User: The target is a bacterial SRPBCC family protein, or possibly one domain of it: MIDAVGHVEAAVSADMAWTLLGGFDNLPLWLPKIRKSILEDGGRLRRLALADGVTIIERLLSFDEQKRFYTYAYVSGPDPVEDYVGKVAVETSGPDSCIITWGSFFLPVGLSDLEATERYQGAYTSALRYVKTLLETNARKVPSQDFS

The starting binder is a nanobody: QVQLVESGGGSVQAGGSLRLSCAASGSTLETVMMGWFRQAPGKEREGVAALEVAGGSTYYADSVKGRFTVSLDNAKNTVYLQMNSLKPEDTALYYCAAKALNFRPDRPSGSYDYWGQGTQVTVSA

Backbone model:
């Protein structure tokens, strides 16, 4: 069993980041390799279609709107993992700043612990750098005068 | 925050059995692993048994394989350690521990986050 974790600090509020990241079917909005997400089983499953025709199925395990996190299991797909639990989280670091975290805990299949850790930590970190750019670019378009 | 409370420790003769319980409460939704550890006087704390919460996979130290069984009752948020064929070498303070997916930037990954106070197991010859 290994952990793989990526994080980024973004110059936007936790609520703004959570609006993008907090929807279980929102992956296509912030993870370009996912072309489509369809909720099934009353919203407990997400069926993900990748650009290359691969299908991934993931199950929602927990969701906390107030603490801004959700956890999920990997049900089916090409990833070399067993007993996978992932987490997406947003934590405030100030009124206009937050820390975004994406990580997982799993048993690697056919990879060493080091290979799996580097692969998945690298993938999460890369995705979150894109999320940071996306959020900070959008925040610059509409400044608010109501709280100044 | 997860609180862990162990129970079921005590004294038993060699060859006997005990069942330890660990009741988990608080913010348990992020918990991915629960485990049992033990520490004998003058020795380092060692892992005994562990259970992966989502898939139910179990892991055991070689010294307890075939004698100890870890299990989870999800409805009660309680993990158990059934200890059979107990030996004097099993005498120790037994701790329950839980690992959460806690992705705080200032925390080391891979460690158990929450620990109980321990319950004593004493096995007489």
């Amino acid at each position: 069993m290994i952990d793989a974790v990526g994080h980024v600090e973004a110059a936007v509020s936790a609520d703004m980041a959570w609006t993008l990241l907090g929807g279980f079917d929102n992956l296509p909005l912030w993870l370009p390799k996912i072309r489509k997400s369809i909720l099934e089983d009353g919203g407990r499953l997400r069926r993900l279609a990748l650009a290359d025709g691969v299908t991934i199925i993931e199950r929602l395990l927990s969701f906390d709107e107030q603490k801004r996190f959700y956890t999920y299991a990997y049900v089916s797909g090409p990833d070399p993992v067993e007993d996978y639990v992932g987490k997406v989280a947003v934590e405030t670091s100030g009124p206009d700043s937050c820390i975004i975290t994406w990580g997982s805990f799993f048993l690697p299949v056919g990879l060493s612990d080091l290979e799996a850790t580097e692969r998945y930590q690298g993938a999460y970190t890369s995705a979150l750098r894109y999320v940071k750019t996306l959020l900070e670019t959008n925040a610059r378009k509409v400044p608010s005068q109501d709280f100044s | 925050q997860v609180q862990l409370v162990e129970s079921g420790g005590g004294s038993v003769q060699a060859g006997g059995s005990l069942r330890l319980s660990c009741a988990a409460s608080g913010s348990t939704l992020e918990t991915v692993m629960m485990g049992w550890f033990r520490q004998a006087p003058g020795k380092e704390r060692e892992g005994v048994a562990a259970l992966e919460v989502a898939g139910g996979s179990t892991y055991y130290a070689d010294s307890v394989k075939g004698r100890f069984t870890v299990s989870l009752d999800n409805a009660k948020n309680t993990v158990y350690l059934q200890m059979n064929s107990l030996k004097p070498e099993d005498t120790a303070l037994y701790y329950c521990a839980a690992k959460a997916l806690n992705f705080r930037p200032d925390r080391p990954s891979g460690s158990y986050d929450y620990w109980g106070q321990g319950t004593q197991v004493t096995v007489s010859a």

Where does it sit?

Advisor: Its three CDR loops lie against the target's strands, around Asp3, Val5, Val85, Lys87 and Phe105, and reach loop residues such as Lys67 and Asp83. Numbering is sequential along each chain, with no antibody scheme. All structures and binding effects here are computed predictions, not measurements.

User: The first step is Gly55→Lys in the binder's CDR2, where glycine only grazes target Asp83. Is binding tightened or loosened?

Advisor: Tightened, the prediction suggests. Lys55 forms a salt bridge with Asp83, probably supplying a charge partner that glycine cannot. Binder Tyr59 also gains a hydrogen bond to Asp83, and binder Ala54 now packs against target Leu61. This becomes the working design.

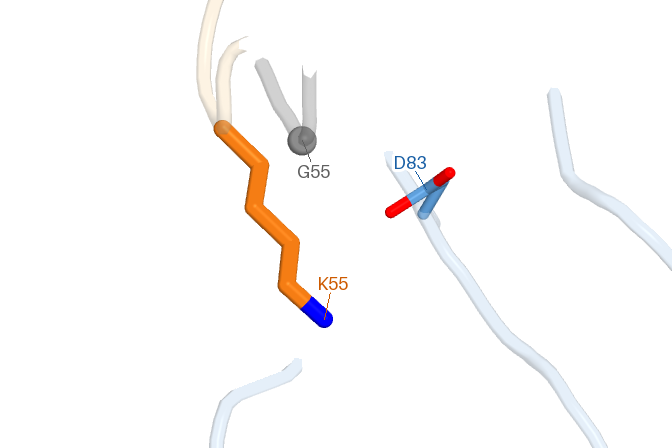
Gly55→Lys beside target Asp83, with the old side chain gray, the new one orange and target residues blue. These views use one predicted model apiece and draw its polar contacts as dashes; the discussion ignores those that don't recur across predictions.

User: Binder Ser57 hydrogen-bonds to target Asp83. What does Ser57→Leu do?

Advisor: It greatly weakens predicted binding, and no reliable pose emerges. Leucine likely suits this spot poorly because it replaces a hydroxyl with hydrocarbon beside a charged group. Ser57 stays.

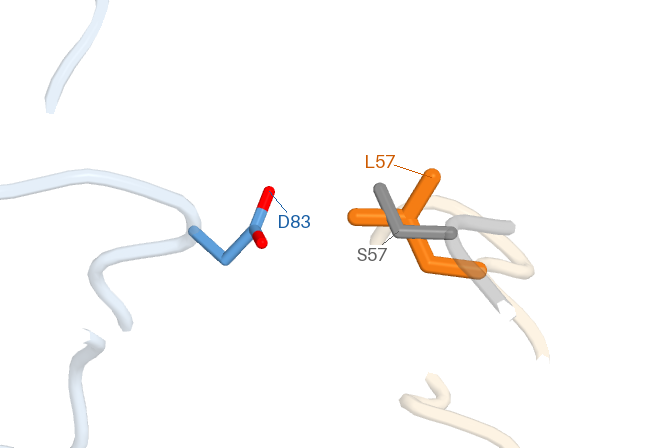
Ser57→Leu beside target Asp83.

User: Binder Leu29 rests on target Ser62, and binder Phe103 on target Val5, Lys87, Thr101, Gly103 and Ser104. Predict the consequence of Leu29→Trp with Phe103→Lys.

Advisor: Probably much weaker engagement, with no dependable placement. Losing a broadly packed ring is a plausible cause, though tryptophan's bulk could also matter. Neither mutation is kept.

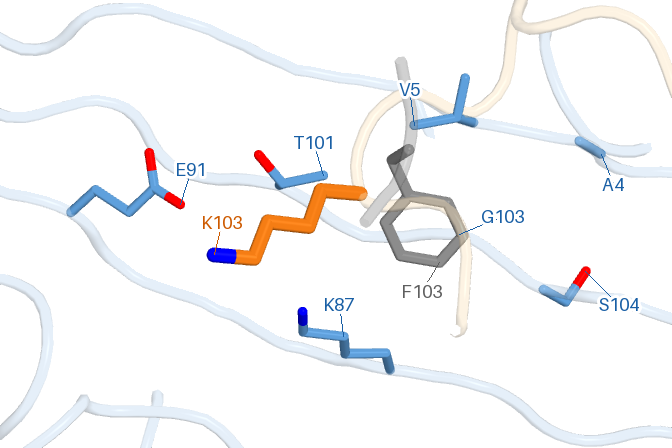
Phe103→Lys laid onto the earlier pose, near target Val5, Lys87, Thr101, Gly103 and Ser104.

User: In CDR3, Leu101 lies against target Val85, Gly86 and Lys87, and its backbone hydrogen-bonds to Lys87. Will the Leu101→Arg variant bind worse?

Advisor: Yes, far worse in the prediction, which finds no convincing pose. A long, charged side chain presumably fits badly on a largely nonpolar patch next to a lysine. Leu101 remains.

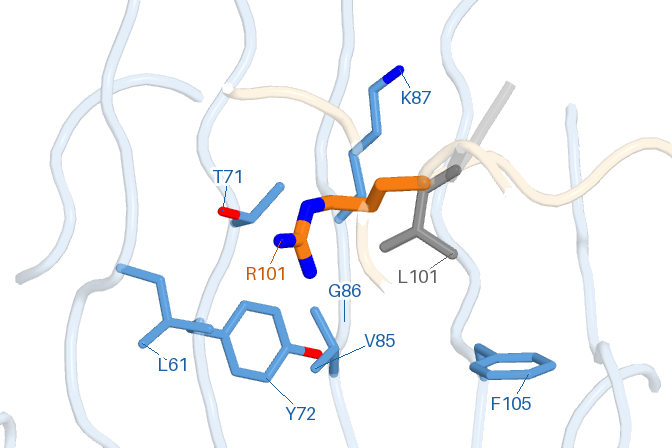
Leu101→Arg laid onto the earlier pose, near target Val85, Gly86, Lys87 and Phe105.

User: Binder Met33 packs against target Met1 and Phe105, while binder Pro105 has no consistent contact. Do Met33→Ala and Pro105→Arg together tighten or loosen binding?

Advisor: They tighten it, as modelled. Arg105 hydrogen-bonds to target His7 and lies against it, while Ala33 just brushes target Phe105. Binder Phe103 gains contact with target Asp3, although binder Glu30 loses its salt bridge to target Lys87 and binder Val32 leaves target Phe105. Arginine's reach may outweigh the losses, but the credit cannot be divided. Both mutations join the working design.

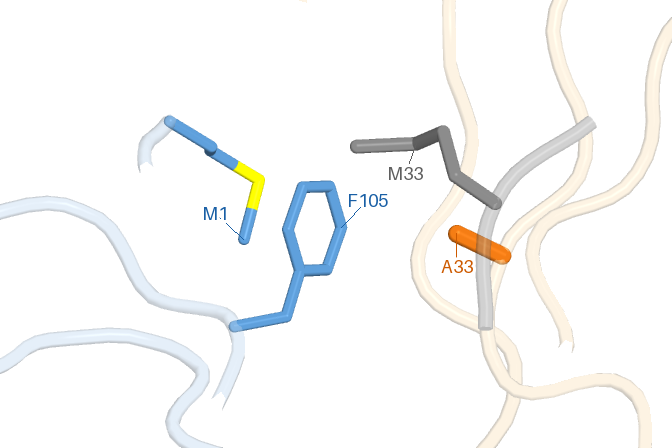
Met33→Ala beside target Met1 and Phe105.

User: Binder Asp106 makes no lasting contact with the target. What does Asp106→Asn do?

Advisor: It sharply weakens computed binding. Asn106 makes no lasting contact either. Binder Glu30 and Val32 regain the contacts they just lost, and binder Phe103 leaves target Asp3. These shifts do not explain so large a drop; perhaps the aspartate helps shape CDR3. It stays.

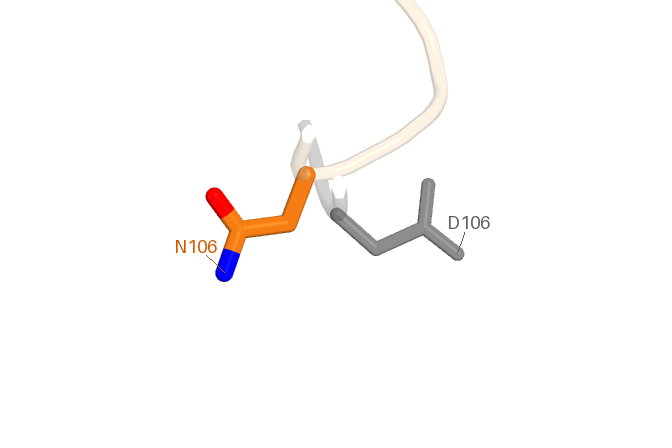
Asp106→Asn, with no target residue close enough to be drawn.

User: The backbone of binder Gly110 hydrogen-bonds to target Asp3. Predict the consequence of Gly110→Asn.

Advisor: Probably far weaker engagement, as the binder finds no settled position. The loop may need glycine's small size or backbone freedom to approach Asp3, so Gly110 is retained.

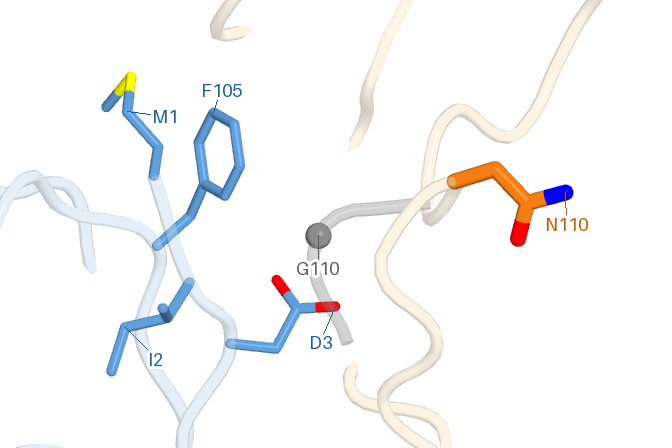
Gly110→Asn laid onto the earlier pose, near target Met1, Ile2, Asp3 and Phe105.

User: Binder Leu101 now also touches target Phe105, and binder Gly110 still bonds to target Asp3. Will Leu101→Ile with Gly110→Leu bind worse?

Advisor: Yes, much worse by prediction, with no trustworthy pose. Isoleucine branches closer to the backbone and may pack differently, but adding a side chain at 110 could account for the loss alone. Both are dropped.

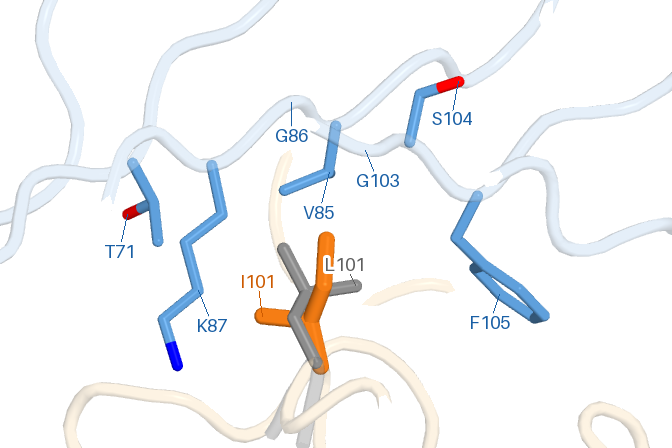
Leu101→Ile near target Val85, Gly86, Lys87 and Phe105.

User: Take Leu101→Phe alone, on that same target patch of Val85, Gly86, Lys87 and Phe105. Tightened or loosened?

Advisor: Greatly loosened, it appears, and the modelled pose is uncertain. Phenylalanine is hydrophobic too, so the patch seems to select for leucine's size and shape. The working design is unchanged.

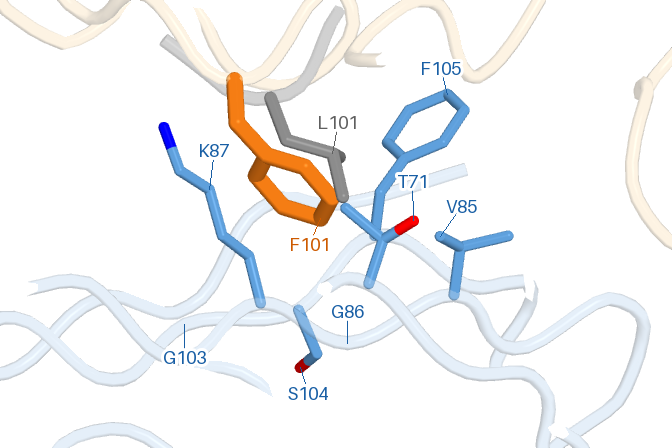
Leu101→Phe near target Val85, Gly86, Lys87 and Phe105.

User: In CDR1, Ser27 starts out hydrogen-bonded to target Lys67 but by now only skims it. What does Ser27→Thr do?

Advisor: It weakens predicted binding severely, leaving no credible pose. So light a contact does not explain that, though the added methyl might disturb the loop. Ser27 stays.

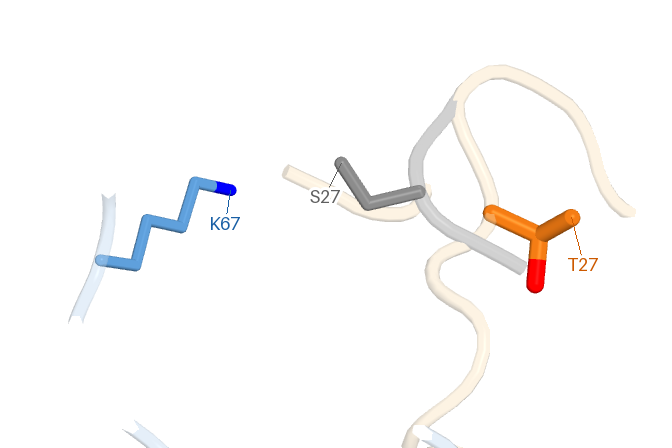
Ser27→Thr laid onto the earlier pose, near target Lys67.

User: Binder Phe103 currently covers target Asp3, Val5, Gly103 and Ser104. Predict the consequence of Phe103→Asp.

Advisor: Probably much weaker engagement, without a reliable pose. Aspartate gives up the ring's packing and would put negative charge near Asp3. Along with the earlier lysine variant, this suggests the spot prefers a nonpolar surface to either charge. Phe103 is kept.

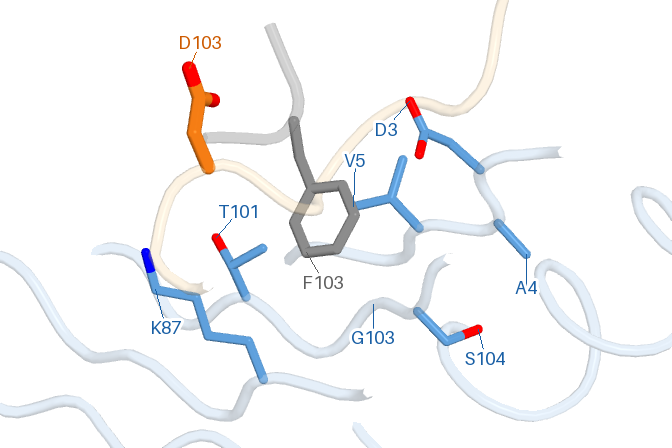
Phe103→Asp laid onto the earlier pose, near target Asp3, Val5, Gly103 and Ser104.

User: Binder Ser27 skims target Lys67, and binder Arg105 bonds to and packs against target His7. Will Ser27→Gly with Arg105→Lys bind worse?

Advisor: Yes, far worse in the model, with no clear placement. Lysine keeps the charge but lacks arginine's flat guanidinium group, while glycine may loosen CDR1. Either could be responsible, and neither is adopted.

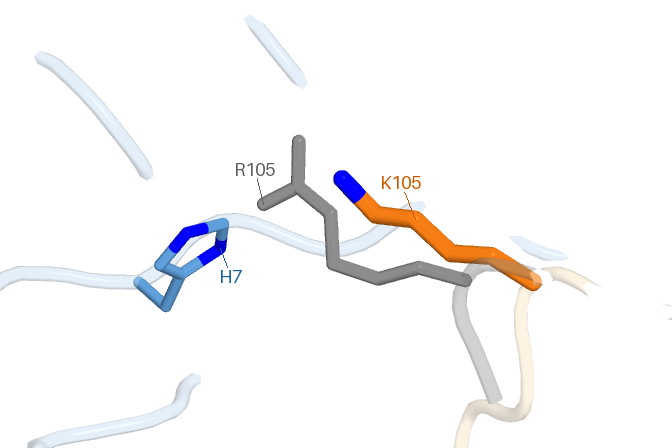
Arg105→Lys beside target His7.

User: Binder Ala33 brushes target Phe105, and binder Lys55 pairs with target Asp83. With Ala33→Lys and Lys55→Arg, is binding tightened or loosened?

Advisor: Much loosened, going by the prediction, and no pose is convincing. Lys33 might force a charge against the aromatic ring, or Arg55 might meet Asp83 less well. Both are set aside.

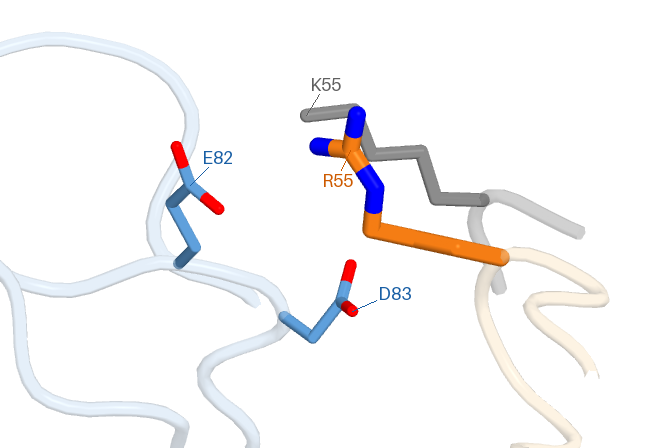
Lys55→Arg near target Glu82 and Asp83.

User: What do Lys55→Gly and Pro105 in place of arginine, Arg105→Pro, do together? The current binder residues engage target Asp83 and His7 respectively.

Advisor: They greatly weaken predicted binding, and the pose becomes unreliable. Only Ala33 now differs from the start, so it evidently cannot sustain the gains alone. That fits a role for the two long, basic side chains without separating them. Both stay.

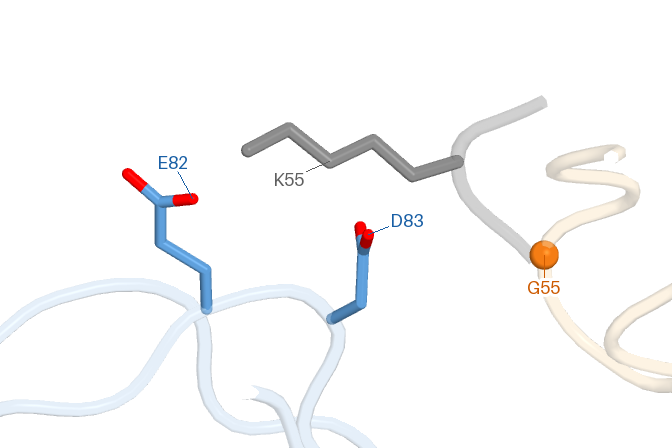
Lys55→Gly near target Glu82 and Asp83.

User: In CDR2, Glu52 lies against target Asp83, with their negative charges close together. Predict the consequence of Glu52→Met.

Advisor: Probably much stronger engagement. Met52 packs against target Met1, Asp83, Val85 and Phe105, and the backbone of binder Ala54 gains a hydrogen bond to target Arg59. The mutation likely both removes a repulsion and fits a flexible, nonpolar chain among hydrophobic neighbors. It enters the working design.

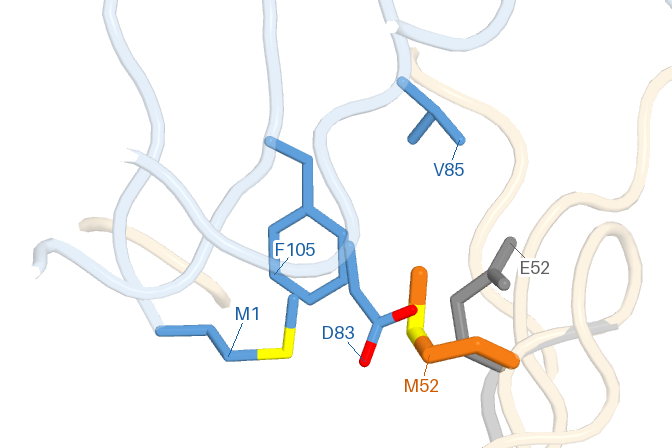
Glu52→Met among target Met1, Asp83, Val85 and Phe105.

User: With binder Met52 in that cluster and binder Lys55 paired with target Asp83, will Met52→Pro with Lys55→Arg bind worse?

Advisor: Yes, far worse, as computed. Pro52 holds no steady contact, and Arg55 only grazes target Arg59 and Asp83. Elsewhere, binder Glu30 switches its salt bridge from target Lys67 to Lys87. Losing both the methionine packing and the Asp83 salt bridge probably explains the drop, in unknown shares. Neither mutation is kept.

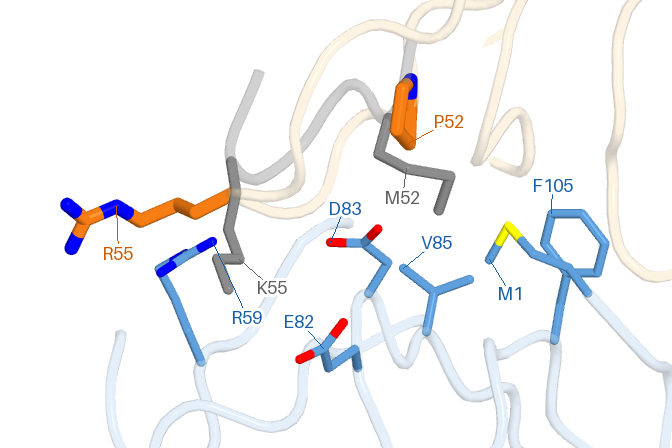
Met52→Pro and Lys55→Arg near target Met1, Arg59, Asp83, Val85 and Phe105.

User: Binder Tyr59 hydrogen-bonds to target Asp83 and packs against it and target Leu107, while binder Gly110 bonds to target Asp3. Do Tyr59→Met and Gly110→Ala tighten or loosen binding?

Advisor: They loosen it greatly, by the look of the model. Neither new residue keeps a stable contact, and binder Met52 slips off target Met1 and Val85. Methionine lacks tyrosine's hydroxyl and ring, and even a methyl may be too much at 110, though the effects are entangled. Both are discarded.

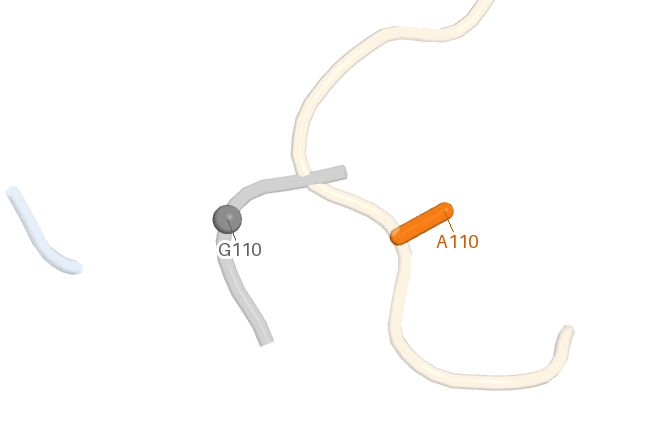
Gly110→Ala, with the old binder laid onto the new pose and no target residue close enough to be drawn.

User: Binder Ser57 and Tyr59 both hydrogen-bond to target Asp83, and the tyrosine also touches target Leu107. What do Ser57→Thr and Tyr59→Leu do?

Advisor: They markedly weaken predicted binding. Thr57 keeps the hydrogen bond and adds packing against Asp83, but Leu59 has no consistent contact, and binder Met52 loses target Val85 and Phe105. Removing the tyrosine is the likelier cause, although it is never changed alone. The working design stands.

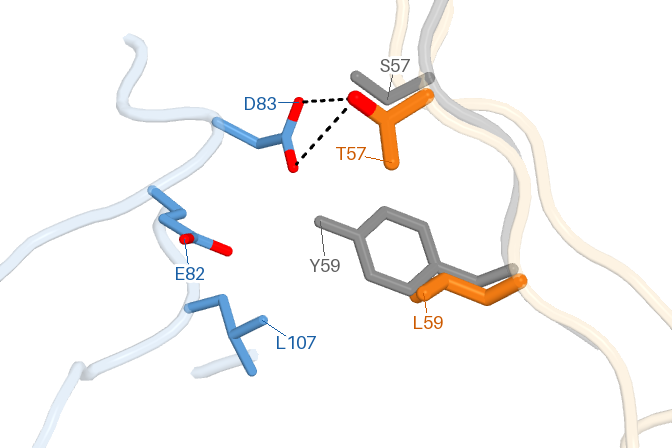
Ser57→Thr and Tyr59→Leu near target Glu82, Asp83 and Leu107.

User: Which design comes out best overall?

Advisor: The one carrying Met33→Ala, Glu52→Met, Gly55→Lys and Pro105→Arg. It is predicted to bind far better than the start, with a confidently modelled interface. Its sequence is: QVQLVESGGGSVQAGGSLRLSCAASGSTLETVAMGWFRQAPGKEREGVAALMVAKGSTYYADSVKGRFTVSLDNAKNTVYLQMNSLKPEDTALYYCAAKALNFRRDRPSGSYDYWGQGTQVTVSA

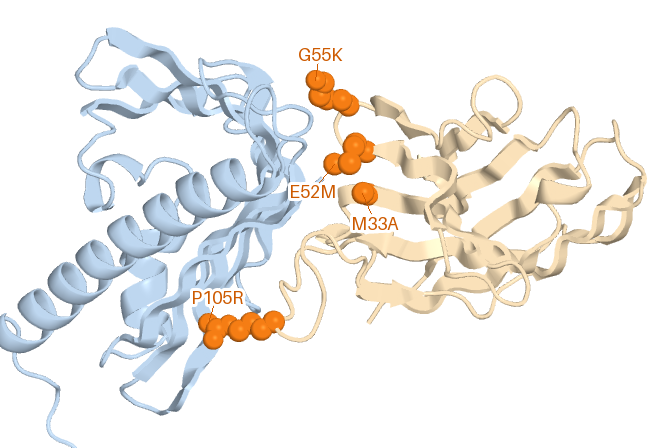
The final complex, with the target pale blue, the binder pale orange and side chains that differ from the start as orange spheres.

User: So what does this target want from a binder?

Advisor: Around target Asp83, the predictions favor a positive charge and hydrogen-bond donors, supplied by binder Lys55, Ser57 and Tyr59. Beside them, they favor methionine at binder position 52, reaching target Met1, Val85 and Phe105.

Across the strands, they favor well-fitted hydrophobic side chains: binder Leu101 over target Val85 to Lys87, and binder Phe103 over target Val5, Gly103 and Ser104. Target Asp3 is met by a salt bridge from binder Lys99 and by the backbone of binder Gly110. In the best design, binder Arg105 also engages target His7, and binder Glu30 pairs with target Lys67.

The predictions disfavor an acid at binder position 52, leucine at 57, charge at 101 or 103, a bulkier ring at 101, and any tested replacement of Gly110. They also counsel caution at binder Ser27 and Asp106, where small changes cost much modelled binding despite little direct contact.